How can a small protein grip a surface where exposed aromatic and aliphatic side chains lie among carboxylates and amides? It has to cover the greasy groups while compensating the polar ones for the water they lose. The site here, on a Fur family transcriptional regulator from Spiroplasma, spreads this mixture over helices, strands and loops.

Target sequence: MENKFTEYLELFKSKKIKLTDVRTAMLKIIASKKHFTINELISMVEKDLGSVNVMSIYNNIDLFLDLHLLFANTINGKQIIYEAISPQLMHIFCDKCGFLEHLESPSLANELFVRFSSILEDKKMELEHFKLELHGICNKCKENKA

The starting design, a helical minibinder of 85 residues: LRRILRKLKTKKDVRRYIRLLRRTEPELNRTSTPRQRHRRKTAALIIANFVLKRGLASAEQAQIIMELSGVDPEVAKEAVKMILQ

The two are predicted to dock like this:
């Protein structure tokens, strides 16, 4: 997970986002844990840093959600579970239940890169990278759709 | 969020805000994604801190604001304790 942590550090550097002690601790956690609740995250950060402001944790979760480093899902319809996602180019998402999966298709990613590059060329821009989120309704939710 | 904080100047404003949350929470909870629910919880923590530090709300009212916004009761209790330290 040190390779994944290094990728997060490079992302923050490229976006010029300051690395605070809380952010660094949280990046280490998401590099090593697949998912967690807010209570689990608070405990892990306190174990690392001794004490932590809960508001700071919530603010940083919001930042990580915006950066697509975390995904918020629901467990048993009651509590939010936060899932670490890698900085991959493509994801699929169920809008009803919050299911998230990485879409693994290097050939599709390459095809889209070429296609989007052509579009950006018309806008006098060079494509560097893209993120794609495909939103739908999974078959489980379709069976329960009212 | 800044718009809500500007409207919270008195204890009466806080009571009015709590009534608003009670009226709107059922529909918001039913129609919100997990990400939207997270953002409401973050905002509630900020609002609770603001009203407690300015003496506009009791600890109970601050906890109610957070819980109505979906914050886990144990997290809300801890947040109030940290603010009042």
């Amino acid at each position: 997970m040190e390779n994944k942590f290094t990728e997060y550090l490079e992302l923050f550097k490229s976006k010029k986002i300051k690395l605070t002690d809380v952010r660094t601790a949280m990046l280490k956690i998401i590099a090593s844990k697949k998912h967690f609740t807010i209570n689990e995250l608070i405990s892990m950060v306190e174990k690392d840093l001794g004490s932590v402001n809960v508001m700071s944790i919530y603010n940083n979760i919001d930042l990580f959600l915006d950066l697509h480093l975390l995904f918020a899902n629901t467990i048993n319809g009651k509590q939010i579970i936060y899932e670490a996602i890698s900085p991959q180019l493509m994801h699929i998402f169920c809008d009803k239940c919050g299911f998230l999966e990485h879409l693994e298709s290097p050939s599709l990613a390459n095809e889209l890169f070429v296609r989007f590059s052509s579009i950006l060329e018309d806008k006098k821009m060079e494509l560097e990278h893209f993120k794609l989120e495909l939103h739908g309704i999974c078959n489980k939710c379709k069976e329960n759709k009212a | 969020l800044r718009r809500i904080l500007r409207k919270l100047k008195t204890k009466k404003d806080v009571r009015r805000y709590i009534r608003l949350l009670r009226r709107t929470e059922p529909e918001l909870n039913r129609t919100s994604t997990p990400r939207q629910r997270h953002r409401r919880k973050t905002a509630a923590l900020i609002i609770a801190n603001f009203v407690l530090k300015r003496g506009l709300a009791s600890a109970e009212q601050a906890q109610i604001i957070m819980e109505l916004s979906g914050v886990d009761p144990e997290v809300a209790k801890e947040a109030v304790k940290m603010i009042l330290q």

All structures and effects on binding below come from a structure prediction model, so they are plausible estimates rather than measurements. Each edit changes a binder residue in the current lead, which is initially the starting design.

Trial 1. What does T33->K do in the loop just before binder helix 3?

Prediction: It ranks far lower. The threonine has no steady contact with the target, yet the lysine variant cannot be placed confidently. Contacts do not explain this; one possibility is that threonine helps start the helix.

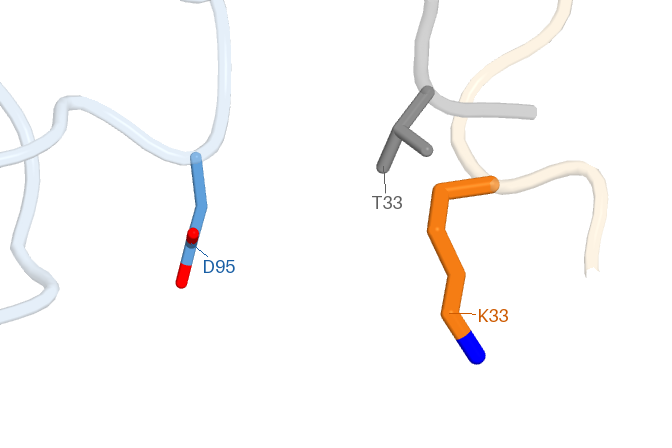
T33->K laid onto the lead's pose, with the old side chain gray, the new one orange and target residues, here D95, blue. Each close-up shows one of several predicted models, with close polar atoms joined by dashes; the text counts only contacts that most of the models share.

Trial 2. How does the shorter side chain of N49->S fare in helix 3?

Prediction: The rank is about the same. Asparagine rests against target M55, whereas serine only grazes it, suggesting that this contact contributes little. N49 stays.

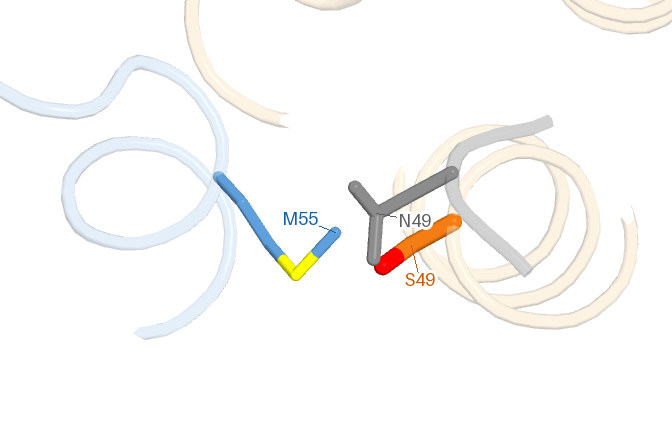
N49->S beside target M55.

Trial 3. What comes of exchanging cations in helix 3 with R37->K?

Prediction: Binding is expected to be essentially unchanged. Arginine's hydrogen bond to target T74 gives way to one from lysine to the backbone of target G77. Lysine also meets target I80, and binder P34 gains contact with target T74. The exchange appears even, and R37 stays.

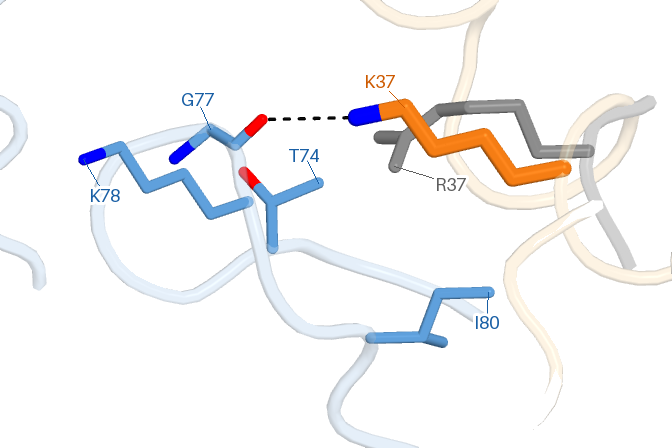
R37->K with target T74, G77, K78 and I80.

Trial 4. What follows when L45->G removes a side chain from helix 3?

Prediction: This is predicted to diminish binding. Leucine lies against target Y58, and with glycine the pose becomes uncertain. Lost hydrophobic cover and a more flexible helix could both contribute.

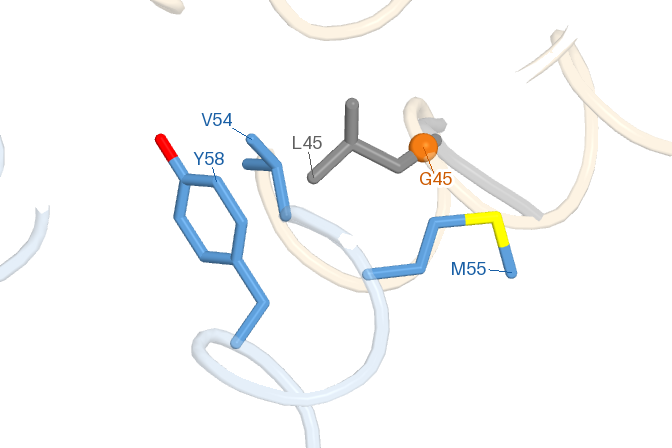
L45->G facing target V54, M55 and Y58.

Trial 5. Next door, what is the effect of I46->M?

Prediction: It ranks about level with the current lead. Both side chains only brush target M55 and N59, so methionine's extra reach apparently finds nothing to hold. I46 stays.

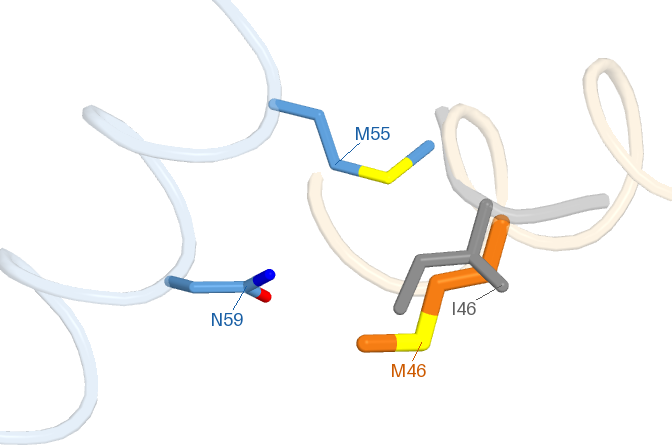
I46->M near target M55 and N59.

Trial 6. How does a flexible hydrophobic chain compare with a branched one in L45->M?

Prediction: The two rank about equally. Methionine keeps the contact with target Y58 and adds target M55, which binder I83 now meets too, but binder T42 loses target Y58. Either chain seems adequate for this greasy patch, and L45 stays.

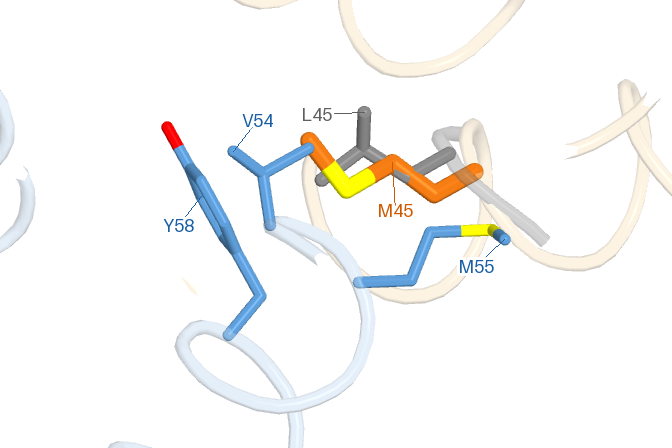
L45->M with target V54, M55 and Y58.

Trial 7. What happens when H38->K replaces a ring in helix 3 with a charged chain?

Prediction: It is predicted to diminish binding sharply. Histidine nestles among target Y58, I61, D62, L65 and Y82, hydrogen bonding to Y82 and the Y58 backbone. Lysine yields no reliable pose, probably because it cannot reproduce that combination of flat shape and directed bonds.

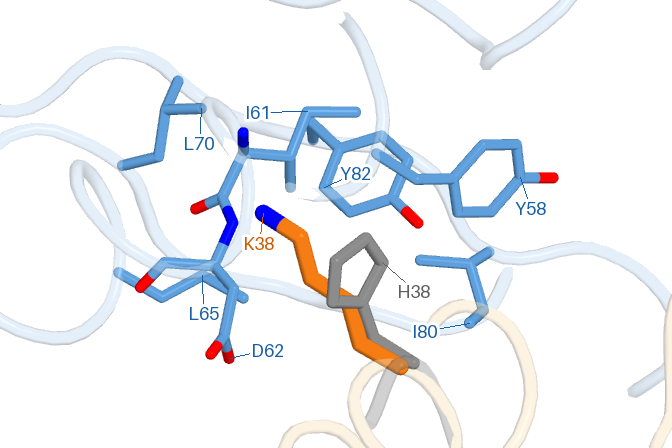
H38->K overlaid on the lead's pose among target Y58, I61, D62, L65 and Y82.

Trial 8. Where does V71->Y, which puts a ring in a binder loop, rank?

Prediction: It ranks lower. Valine makes only glancing contact with target Y58, and the tyrosine variant has no trustworthy placement. The loop may lack room for a ring, though the contacts do not establish this.

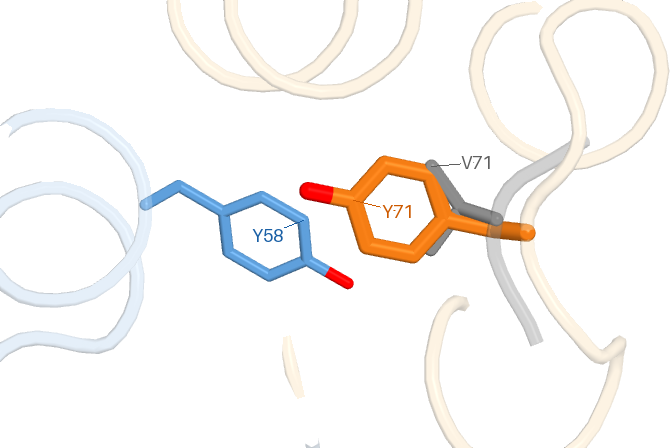
V71->Y superimposed on the lead's pose near target Y58.

Trial 9. Back in helix 3, what about a different ring, H38->Y?

Prediction: This variant ranks far lower. No dependable pose emerges to replace histidine's network around target Y58 and Y82. Tyrosine is larger and places its polar group elsewhere, so aromatic character alone seems insufficient.

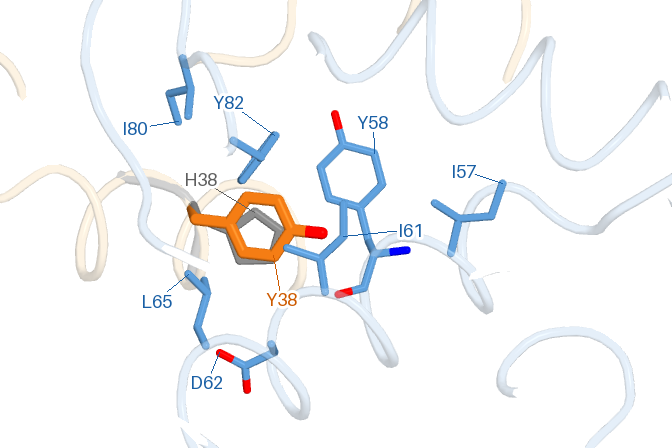
H38->Y laid onto the lead's pose among target Y58, I61, D62, L65 and Y82.

Trial 10. What results from making a helix 3 position nonpolar with T42->I?

Prediction: The edit is predicted to diminish binding. Threonine sits against target Y58 and N59, while isoleucine leaves the docking in doubt. Threonine has no hydrogen bond to the target to lose, so the contacts offer no clear cause.

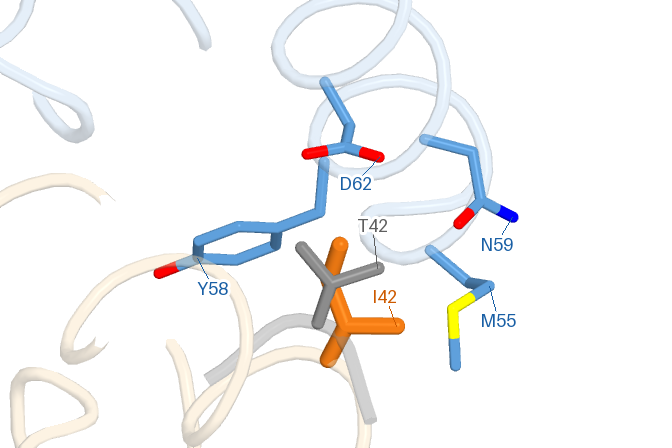
T42->I with target M55, Y58, N59 and D62.

Trial 11. And a positive charge there, T42->K?

Prediction: The rank hardly moves. Lysine retains target Y58 and N59 and reaches target D62 to form a salt bridge. Binder L45 gains target V54, but binder H38 loses its packing against target Y82, which may offset the gains. T42 stays.

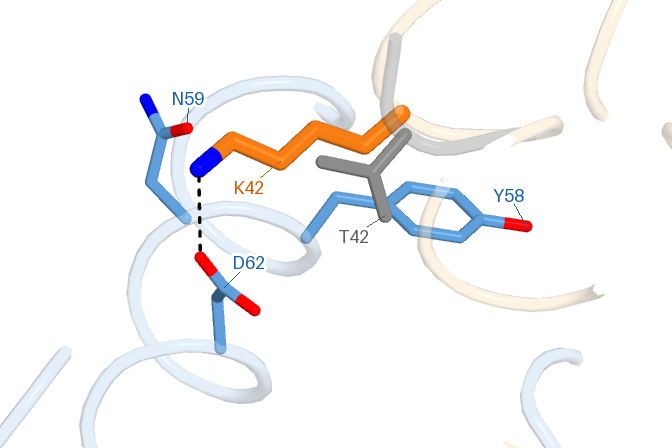
T42->K beside target Y58, N59 and D62.

Trial 12. How does an aromatic side chain fare in L45->Y?

Prediction: It ranks below the current lead. Leucine's contact with target Y58 gives way to an uncertain pose. Together with glycine and methionine, this suggests that the position suits a medium-sized hydrophobic chain.

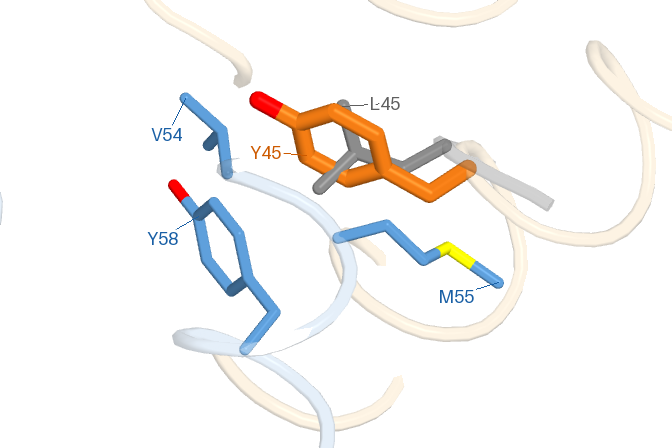
L45->Y facing target V54, M55 and Y58.

Trial 13. What does a guanidinium group do in T42->R?

Prediction: It is predicted to boost binding, and this variant becomes the current lead. Arginine keeps threonine's contacts with target Y58 and N59, adds target D62 and hydrogen bonds to N59. Binder H38 loses its bond to the target Y58 backbone. The N59 bond, which lysine does not make, may account for the advantage in this background.

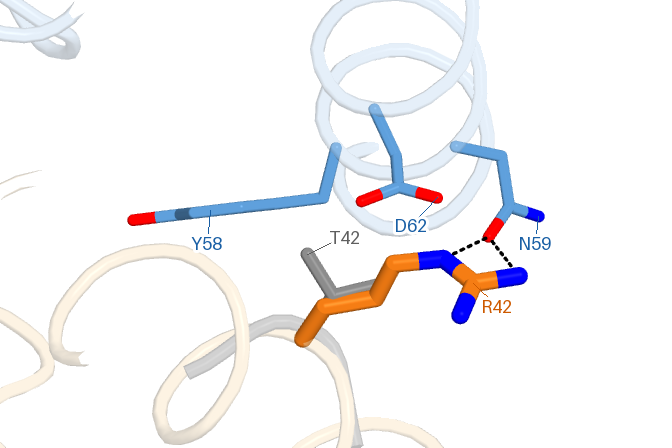
T42->R with target Y58, N59 and D62.

Trial 14. What follows from removing a charge in helix 5 with E74->T?

Prediction: Expected binding stays much the same. Neither side chain engages the target steadily, which probably explains the indifference. E74 stays.

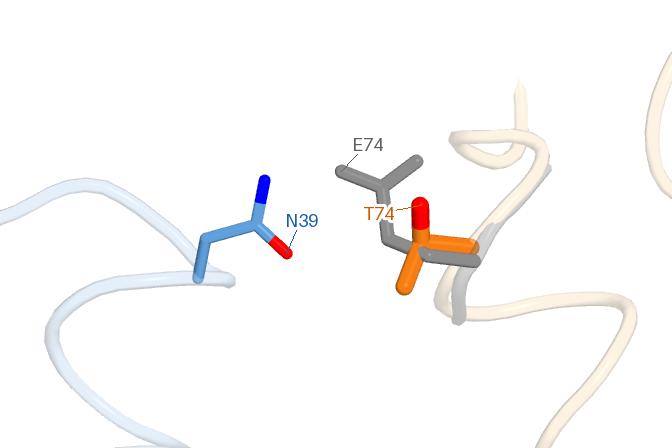
E74->T with target N39.

Trial 15. One turn along, how does the charge reversal E78->K fare?

Prediction: It ranks higher and joins R42 in the current lead. The binder's glutamate lies near another negative charge, target E46. Lysine turns that likely repulsion into a salt bridge, while its hydrocarbon stem lies against target I42 and V54.

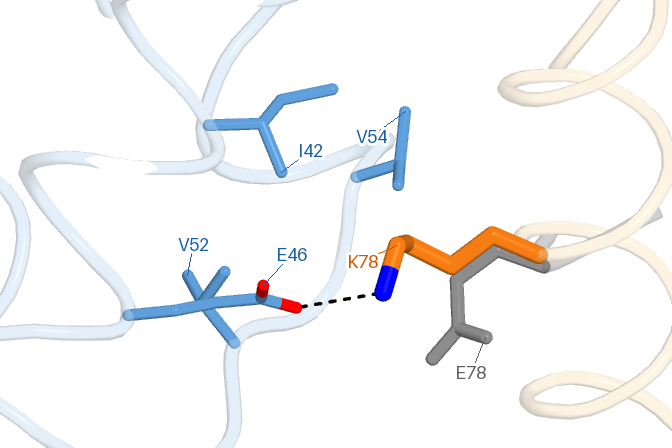
E78->K with target I42, E46, V52 and V54.

Trial 16. What happens when M82->Q puts an amide near the end of helix 5?

Prediction: This is predicted to boost binding, and the edit is carried forward. Methionine only skims target S51, V52 and N53. Glutamine rests on N53 and hydrogen bonds to the backbone of target V52 and V54, plausibly satisfying polar groups that methionine cannot. Binder A79 also gains target V54, while binder K78 loses target I42.

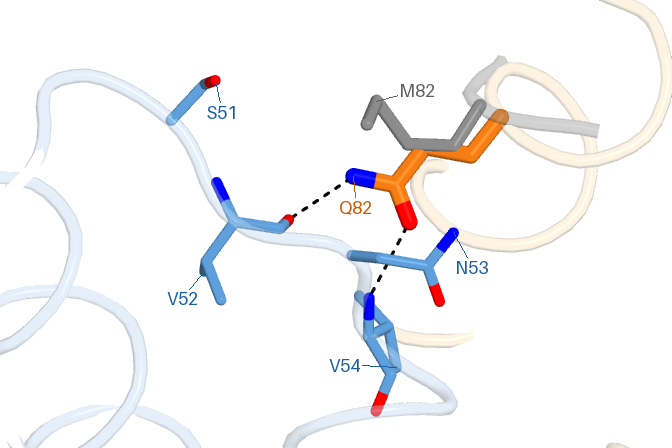
M82->Q beside target S51, V52, N53 and V54.

Trial 17. What is the effect of trimming a helix 4 side chain with I64->A?

Prediction: There is no appreciable change in rank. Neither residue has a lasting contact with the target, and the fold apparently tolerates either. I64 stays.

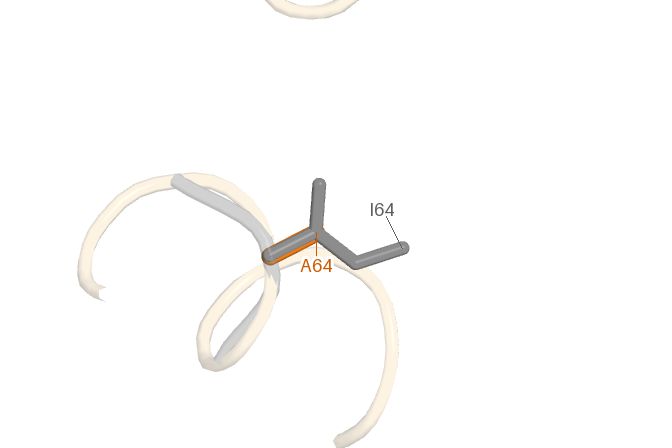
I64->A, with no target residue close enough to draw.

Trial 18. How does R42->I compare with the current lead?

Prediction: It ranks about the same, and R42 stays. Isoleucine keeps target Y58 and D62 but gives up N59, and binder K41 loses target I80. In return, binder R35 forms a salt bridge with target D62, binder H38 regains its bond to the target Y58 backbone, and binder D72 hydrogen bonds to target N39. Isoleucine ranks below threonine in the starting design, so its effect appears to depend on context; perhaps the added helix 5 contacts make this position less decisive.

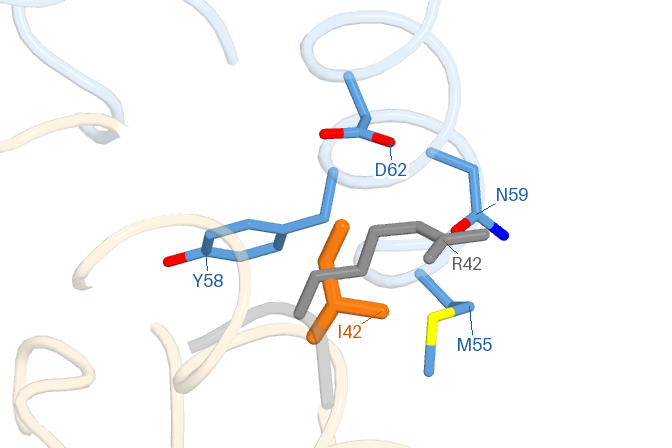
R42->I with target M55, Y58, N59 and D62.

The best design overall carries T42->R/E78->K/M82->Q. It ranks far higher than the start, and its interface is predicted with confidence.

Final sequence: LRRILRKLKTKKDVRRYIRLLRRTEPELNRTSTPRQRHRRKRAALIIANFVLKRGLASAEQAQIIMELSGVDPEVAKKAVKQILQ

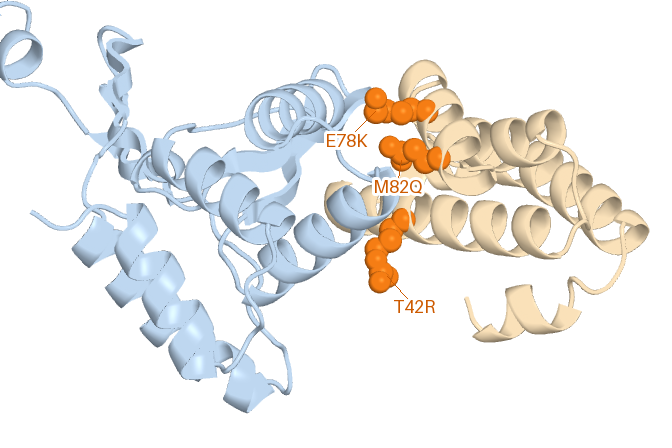
The final complex, with the target pale blue, the binder pale orange and the side chains changed by T42->R/E78->K/M82->Q as orange spheres.

For this target, the predictions favor a binder that engages through two helices. In helix 3, they favor histidine at 38, tucked among target Y58, I61, D62, L65 and Y82, and leucine or methionine at 45, against target Y58. Arginine suits position 42, although isoleucine does about as well once K78 and Q82 are present. Binder R35 and R39 pair with target D66, but no edit tests them.

In helix 5, the predictions favor lysine at 78, opposite target E46, and glutamine at 82, bonding to the target backbone. Binder positions 37, 46, 49, 64 and 74 tolerate the substitutions tried. The choices to avoid, by the same predictions, are a negative charge at 78, lysine or tyrosine at 38, glycine or tyrosine at 45, and, in the loops, lysine at 33 and tyrosine at 71.